# Binder design against a mycothiol-dependent maleylpyruvate isomerase metal-binding domain-containing protein from Micrococcales

Target sequence: MDISALHTATEQLASYLSEVTSGDLTSPTPCEEWDVKNLYHHLLDENLAFAQALTGAPRAPDASPDFASVPPAGDMAHHGFDHAYRRTARDMEDAFASTDDESQVREVPGVPGARSIDDLYGMQLCDTVIHTWDLARTLGFEWEVDPTVAALVLRRLELLPGSARGTGKAFGQVRHAVTPDRSTIERILILSGRTPDE

Starting binder: MTREELRALYDVLEQALHVVRKRRRAYNRERMEAEKRRRRGGDGAPEDEEIEAALDALSEIVLPIIQPLKDQMDEVRAELEALS

Folding the sequences together gives this model.
């Protein structure tokens, strides 16, 4: 597990979240059925769920990761949308960093079955990078990925079994050919079920 | 200023920032679309290159407006936190 690469990925997503205003919250994203508000809450919920599952500790006092413990949308604007994301991302990163045996198995709410900590790391790294594209596309930013992060994500996506794809899965079905002339970025998008820039 | 007044000021600043950013994002989308047309055309689309340059220049005009708004919002946020 490369925790520095994970941190690079989460900080890039945080920098895009720092550009979000309250007026963006209802903008649709490339994730069908999700506006920016839904995507944002999904990102917070995942960070919290992964951090808790990796530590093996009981949940904090009856708090599930939910939007009631995040400031209301107006208050989120007053603190910046990146603030809560960075806090939850740090907790998740520290949980991965404190792991000595990445072959150990954990159950994470919303992830079918028990997964090795190494698999959970790969899922979270890919999810972070891919949702950064979803946000960048929505906000009109160019999407750039650190080359080390891109290589790690591409390798994980290439090993992903077809049973992990499709409706209700972490990644959509692959709809485009991955040809030798595709860039690393285009390969990541295709293998995540997205469509490269057309 | 009271907490209520600071929140109202923050909301006005954020609305102004949103309008300016939304305009800049629209220009960036048009630039990306012009770049895609130029790439698919393979060559000799000087109109697309001029469009790209014009949109870049327009985006650069908007950026100096954004930073002062962000700075004022940061100051208001710091005062709100001090009242908490």
């Amino acid at each position: 597990m490369d925790i520095s690469a994970l941190h690079t990925a989460t900080e890039q997503l945080a920098s895009y979240l720092s550009e979000v205003t309250s007026g963006d919250l209802t903008s649709p994203t490339p994730c069908e059925e999700w506006d920016v508000k839904n995507l944002y809450h999904h990102l917070l919920d995942e960070n919290l769920a992964f951090a808790q599952a990796l530590t093996g500790a009981p949940r904090a006092p009856d708090a599930s990761p939910d939007f009631a413990s995040v400031p209301p949308a107006g208050d989120m604007a007053h603190h910046g949308f990146d603030h809560a994301y960075r806090r939850t991302a740090r907790d998740m990163e520290d949980a991965f960093a404190s792991t000595d045996d990445e072959s150990q198995v954990r159950e994470v709410p919303g992830v079918p079955g028990a997964r090795s900590i190494d698999d959970l790391y790969g899922m979270q790294l890919c999810d972070t990078v891919i949702h950064t594209w979803d946000l960048a596309r929505t906000l009109g930013f160019e999407w750039e990925v650190d080359p080390t992060v891109a290589a790690l994500v591409l390798r994980r996506l290439e090993l992903l079994p077809g049973s992990a794809r499709g409706t209700g899965k972490a990644f959509g079905q692959v709809r485009h050919a991955v040809t030798p002339d595709r860039s690393t970025i285009e390969r990541i998008l295709i293998l995540s079920g997205r469509t490269p820039d057309e | 200023m009271t907490r209520e007044e600071l929140r109202a000021l923050y909301d006005v600043l954020e609305q102004a920032l949103h309008v300016v950013r939304k305009r800049r994002r629209a220009y960036n989308r048009e630039r990306m679309e012009a770049e895609k047309r130029r790439r698919r055309g393979g060559d000799g689309a000087p109109e697309d290159e001029e469009i790209e340059a014009a949109l870049d220049a327009l985006s650069e005009i908007v950026l100096p407006i954004i930073q002062p708004l962000k700075d004022q919002m940061d100051e208001v946020r710091a005062e709100l936190e001090a009242l908490s």

All structures and binding effects described here are computed, and none has been measured.

## Around the target's S22, H78 and E142

The first candidate makes the replacements R31Q, M32Q, R77M and E81P. Binder R31 forms a salt bridge with target E142, M32 rests against G140 and E142, R77 contacts H78 and H79, and E81 grazes H79. Computed binding goes down, and the candidate cannot be placed reliably. Lost contacts may contribute, as may proline's tendency to disrupt helices.

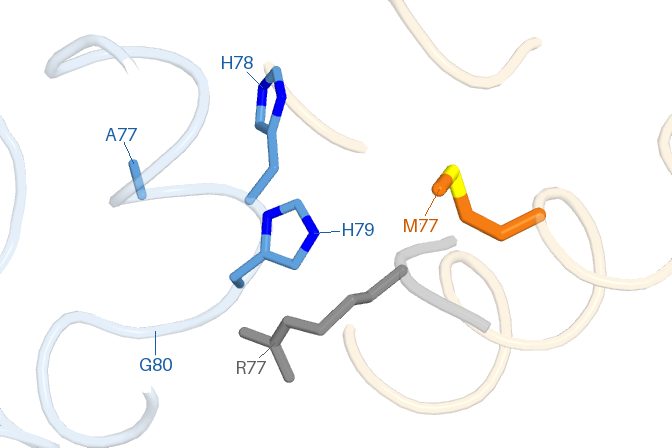
R77M overlaid on the earlier pose near target H78 and H79, with the old side chain gray, the new one orange and the target blue. Dashes in these pictures mark polar contacts in a single prediction; the description keeps to bonds found in a majority of the models.

Next come R7K, E14Y, R31Y and R40Q. On the target, these residues respectively engage D75 and H78, T21 and S22, E142, and the E198 backbone. The set is predicted to be severely damaging and leaves the binding position uncertain. Tyrosine may be too bulky to reproduce E14's hydrogen bonds to S22, although the other replacements could equally be responsible.

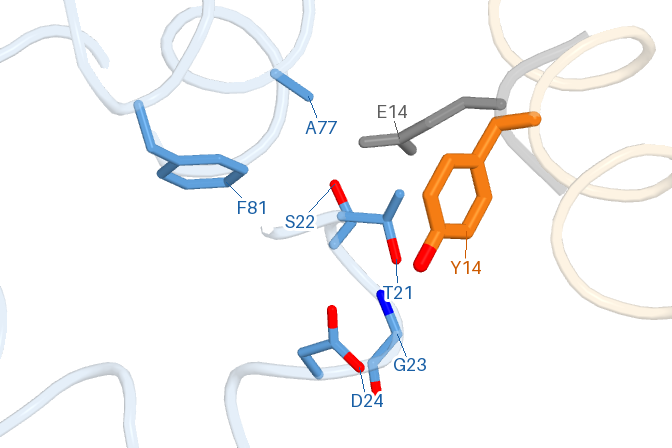
E14Y overlaid on the earlier pose near target T21 and S22.

E14D shortens the binder residue that hydrogen-bonds to target S22, while E33A and R39K alter residues without lasting target contacts. This candidate scores above the starting design and becomes the best design so far. D14 keeps the hydrogen bonds and still lies against T21 and S22. A shorter acid may hold them at less cost in flexibility, but its effect is not isolated.

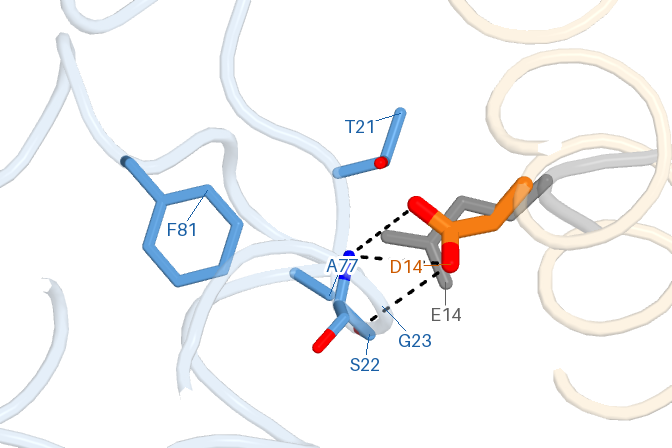
E14D beside target T21 and S22.

The following candidate adds R7Y, K36R and R77Q. Binder R7 lies against target H78, R77 against H78 and H79, and K36 sits near the similarly charged R137. Computed binding goes up, and all three are kept. Y7 contacts H78, Q77 retains H79, and R36 forms a salt bridge with target D197. Exchanging a repulsion for an attraction plausibly helps, as may an aromatic ring against histidine.

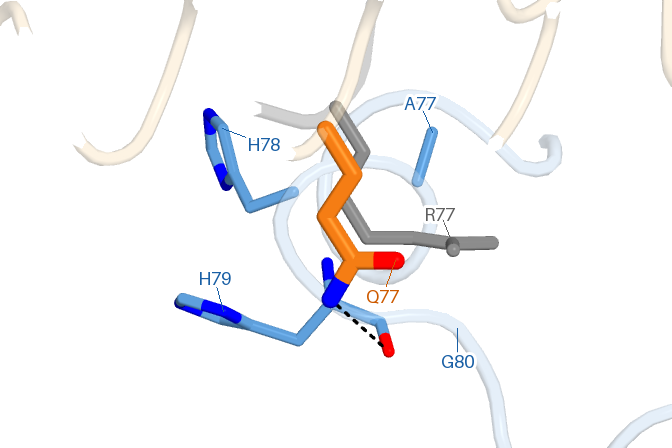
R77Q beside target H78 and H79.

## The target's R137–E142 segment and other contacts

R29I, E35K and D56K are tried together. Binder R29 hydrogen-bonds to the target's T138 backbone and touches G140, E35 sits near the acidic E142, and D56 has no stable partner. The replacements are predicted to be tolerated, but bring no gain and are dropped. I29 keeps only the G140 contact, K35 skims E142, and binder R25 loses its hydrogen bond to L139. Relief of repulsion may offset the lost bonds.

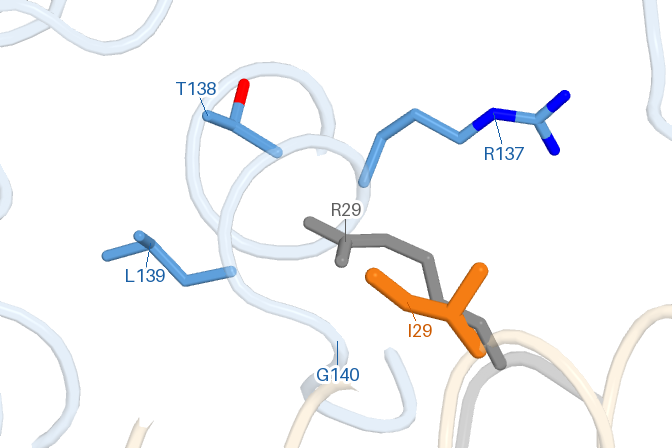
R29I beside target T138 and G140.

Another candidate carries M32I, K70R, Q77L and L80M. Binder M32 covers target G140 through E142, K70 pairs with E19, Q77 touches H79, and L80 makes no regular contact. It scores far below the best design so far. L77 reaches both H78 and H79, but I32 retains only E142, and R70 loses the salt bridge and merely brushes S18. Branched isoleucine may follow the target's loop less well than flexible methionine.

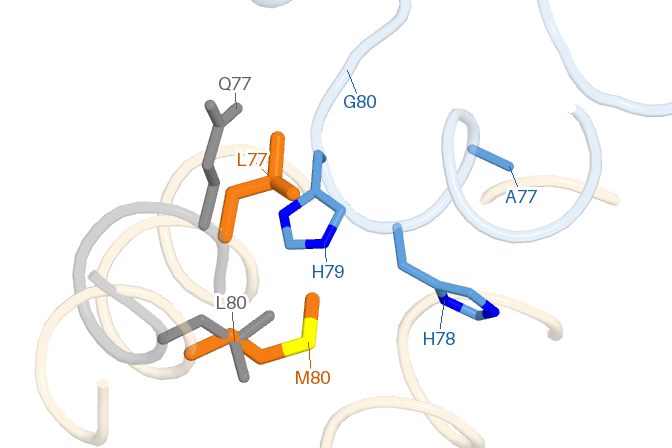
Q77L and L80M near target H78 and H79.

R29Q again replaces the arginine bonded to the target's T138 backbone. With it come R31E, at a residue now only grazing E142, and L80I, at one without a partner. Computed binding falls. Q29 bonds to the R137 backbone instead, E31 makes no lasting contact, and binder R25 loses its L139 hydrogen bond. Removing positive charge and adding an acid near E142 may be unfavorable.

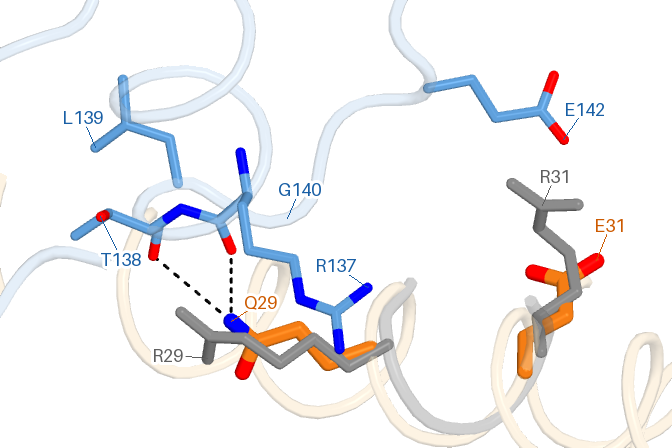
R29Q and R31E near target R137, T138, G140 and E142.

The next replacements are Y7R, D11Y and R25M. Binder Y7 rests on target H78, D11 lightly touches A77, and R25 links D24, through a salt bridge, to the L139 backbone. The predicted damage is large, with no dependable placement. Arginine at position 7 supported a modelled complex earlier, so suspicion falls more on bulky Y11 or on M25, whose side chain cannot make arginine's polar links.

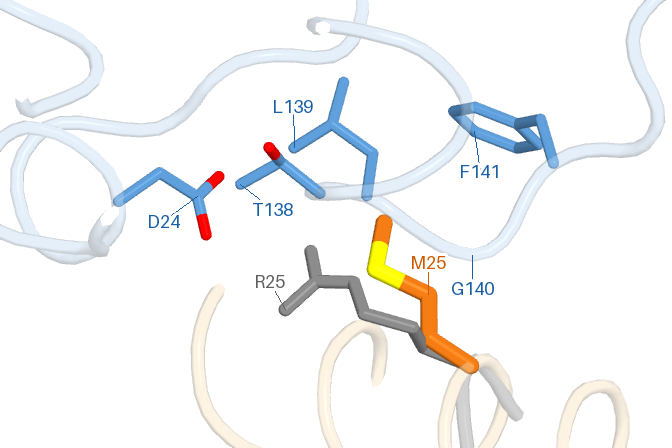
R25M near target D24 and L139.

## The interface margins and the target's E19

Q15A, A57V, V62I and L63E all change binder residues with no persistent target contact. They are predicted to be advantageous and are carried forward. The new side chains also stay clear of the target. Elsewhere, binder D14 gains contact with S22, and R24 takes over from K70 as the partner of target E19. The effect is presumably indirect, and the contacts do not reveal its source.

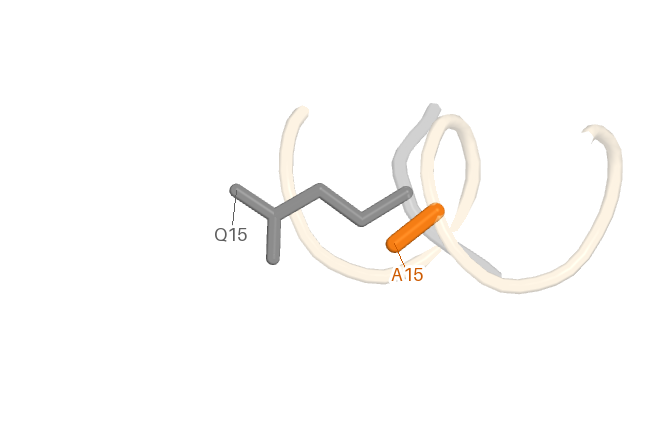
Q15A, with no target residue close enough to draw.

E35K returns, changing the acid near target E142, now alongside I66V and P68S at positions without target partners. This candidate scores below the best design so far. K35 does form a salt bridge with E142, and binder L17, K70 and Q77 gain contacts. However, binder R31 loses E142 and R36 loses D197. The lysine may simply displace an existing partner, or the helix 2 replacements may shift the fold.

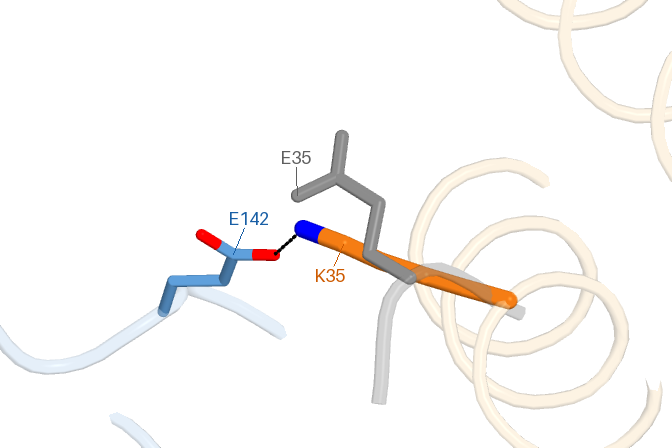
E35K beside target E142.

R21A removes a binder side chain that forms both a salt bridge and a backbone hydrogen bond with target E19. It is accompanied by D48S, A54I and D74A, none at a contact position. Computed binding rises, giving a new best design so far. A21 makes no lasting contact, but binder K70 regains E19 and L17 settles against T21. With R24 also available to E19, R21 may have been redundant. Removing acids could also suit this acidic target.

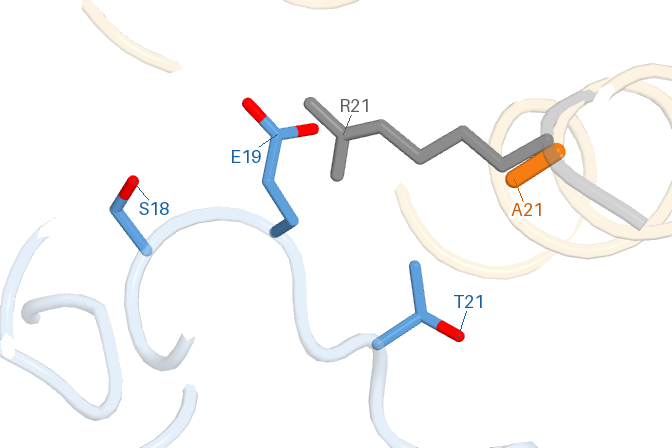
R21A near target S18, E19 and T21.

K22V, L55T and D56K likewise affect binder positions without stable partners. Computed binding is essentially unchanged, and they are not kept. The new residues do not engage the target, and an added contact between binder L80 and target H78 brings no evident benefit.

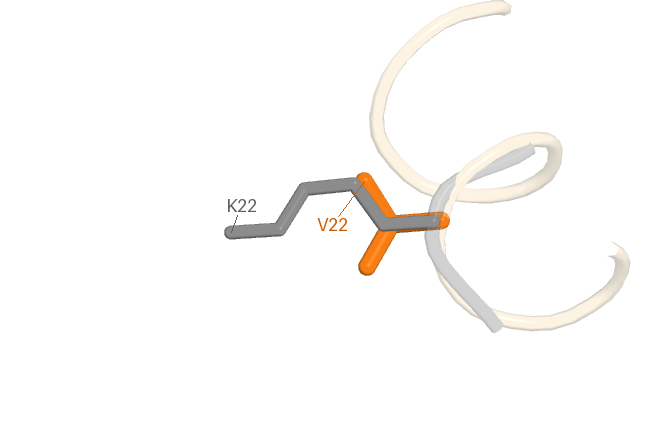
K22V, with no target residue close enough to draw.

## Along the binder's first helix

The next candidate combines H18I, R24H, R29Y and R31V. Binder H18 hydrogen-bonds to target T21 and D24, R24 pairs with E19, R29 bonds to the R137 and T138 backbone, and R31 pairs with E142. Computed binding drops sharply, and no trustworthy arrangement emerges. Stripping so much positive charge and hydrogen bonding from one helix is a likely cause, though individual effects cannot be separated.

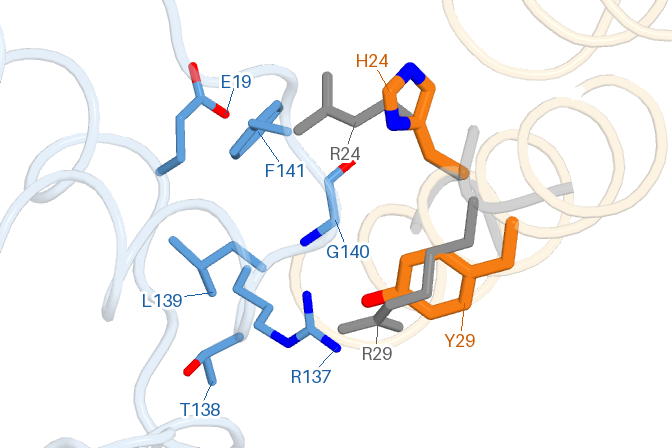
R29Y and R24H overlaid on the earlier pose near target E19, R137, T138 and G140.

R25Y, R36F and Q77N replace the binder residues that contact, respectively, target D24, L139 and G140, target D197 and E198, and target H79. The candidate scores far below the best design so far, and its position is unresolved. Neither aromatic ring can supply the salt bridges to D24 and D197, which probably contributes.

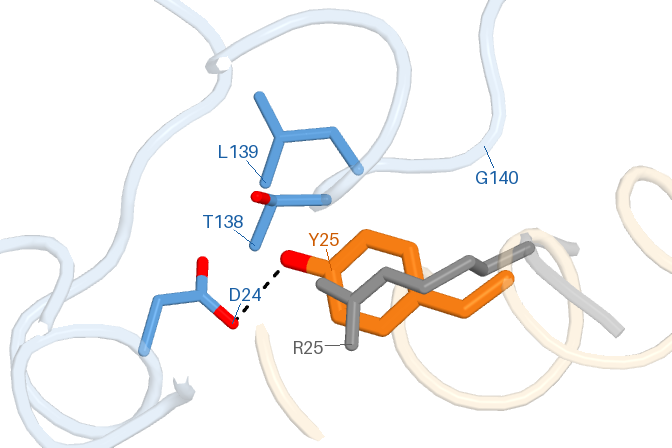
R25Y near target D24, L139 and G140.

R3K, A16E and E49A alter binder residues that have no regular contact with the target. They are predicted to be tolerated, without an advantage, and are left out. The new side chains remain unengaged, and binder D14 loses some contact with S22 at no apparent cost.

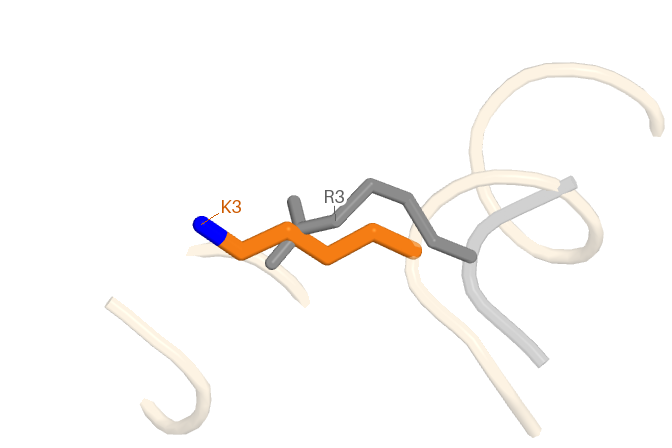
R3K, with no target residue close enough to draw.

## The complete interface

The best design overall is the candidate that introduced R21A, D48S, A54I and D74A. It inherits R7Y, E14D, Q15A, E33A, K36R, R39K, A57V, V62I, L63E and R77Q. Its computed binding is far above that of the starting design, and its interface is modelled with confidence.

Final binder: MTREELYALYDVLDAALHVVAKRRRAYNRERMAAERRRKRGGDGAPESEEIEAILDVLSEIIEPIIQPLKDQMAEVQAELEALS

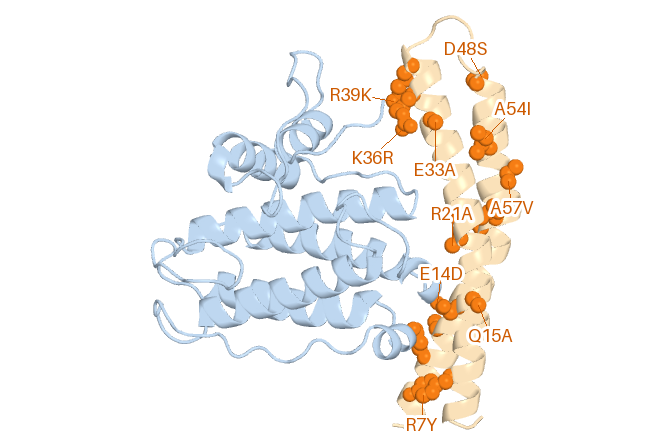
The final complex, with the target pale blue, the binder pale orange and side chains that differ from the start as orange spheres.

The predictions favor a first helix that runs from aromatic and polar contacts to a stretch rich in arginine. Binder Y7 and Y10 lie against target H78, to which D11 hydrogen-bonds. A short acid at position 14 suits target S22, while L17 covers T21 and H18 bonds to T21 and D24. Further along, binder R24, R25, R31 and R36 pair with target E19, D24, E142 and D197, respectively. Binder R25, N28, R29 and R40 offer hydrogen bonds to the target's backbone, and flexible M32 lies over F141 and E142. From the second helix, K70 meets E19 and Q77 touches H79.

The predictions disfavor sets of replacements that put aromatic or other uncharged residues at positions 25, 31 and 36, or that include bulky residues at 11 and 14, isoleucine at 32 or proline at 81. Extra positive charge is not automatically helpful: neither candidate with K35 improves computed binding, and the best design does without R21. Because every candidate changes several residues, these preferences are firmer for combinations than for any single position.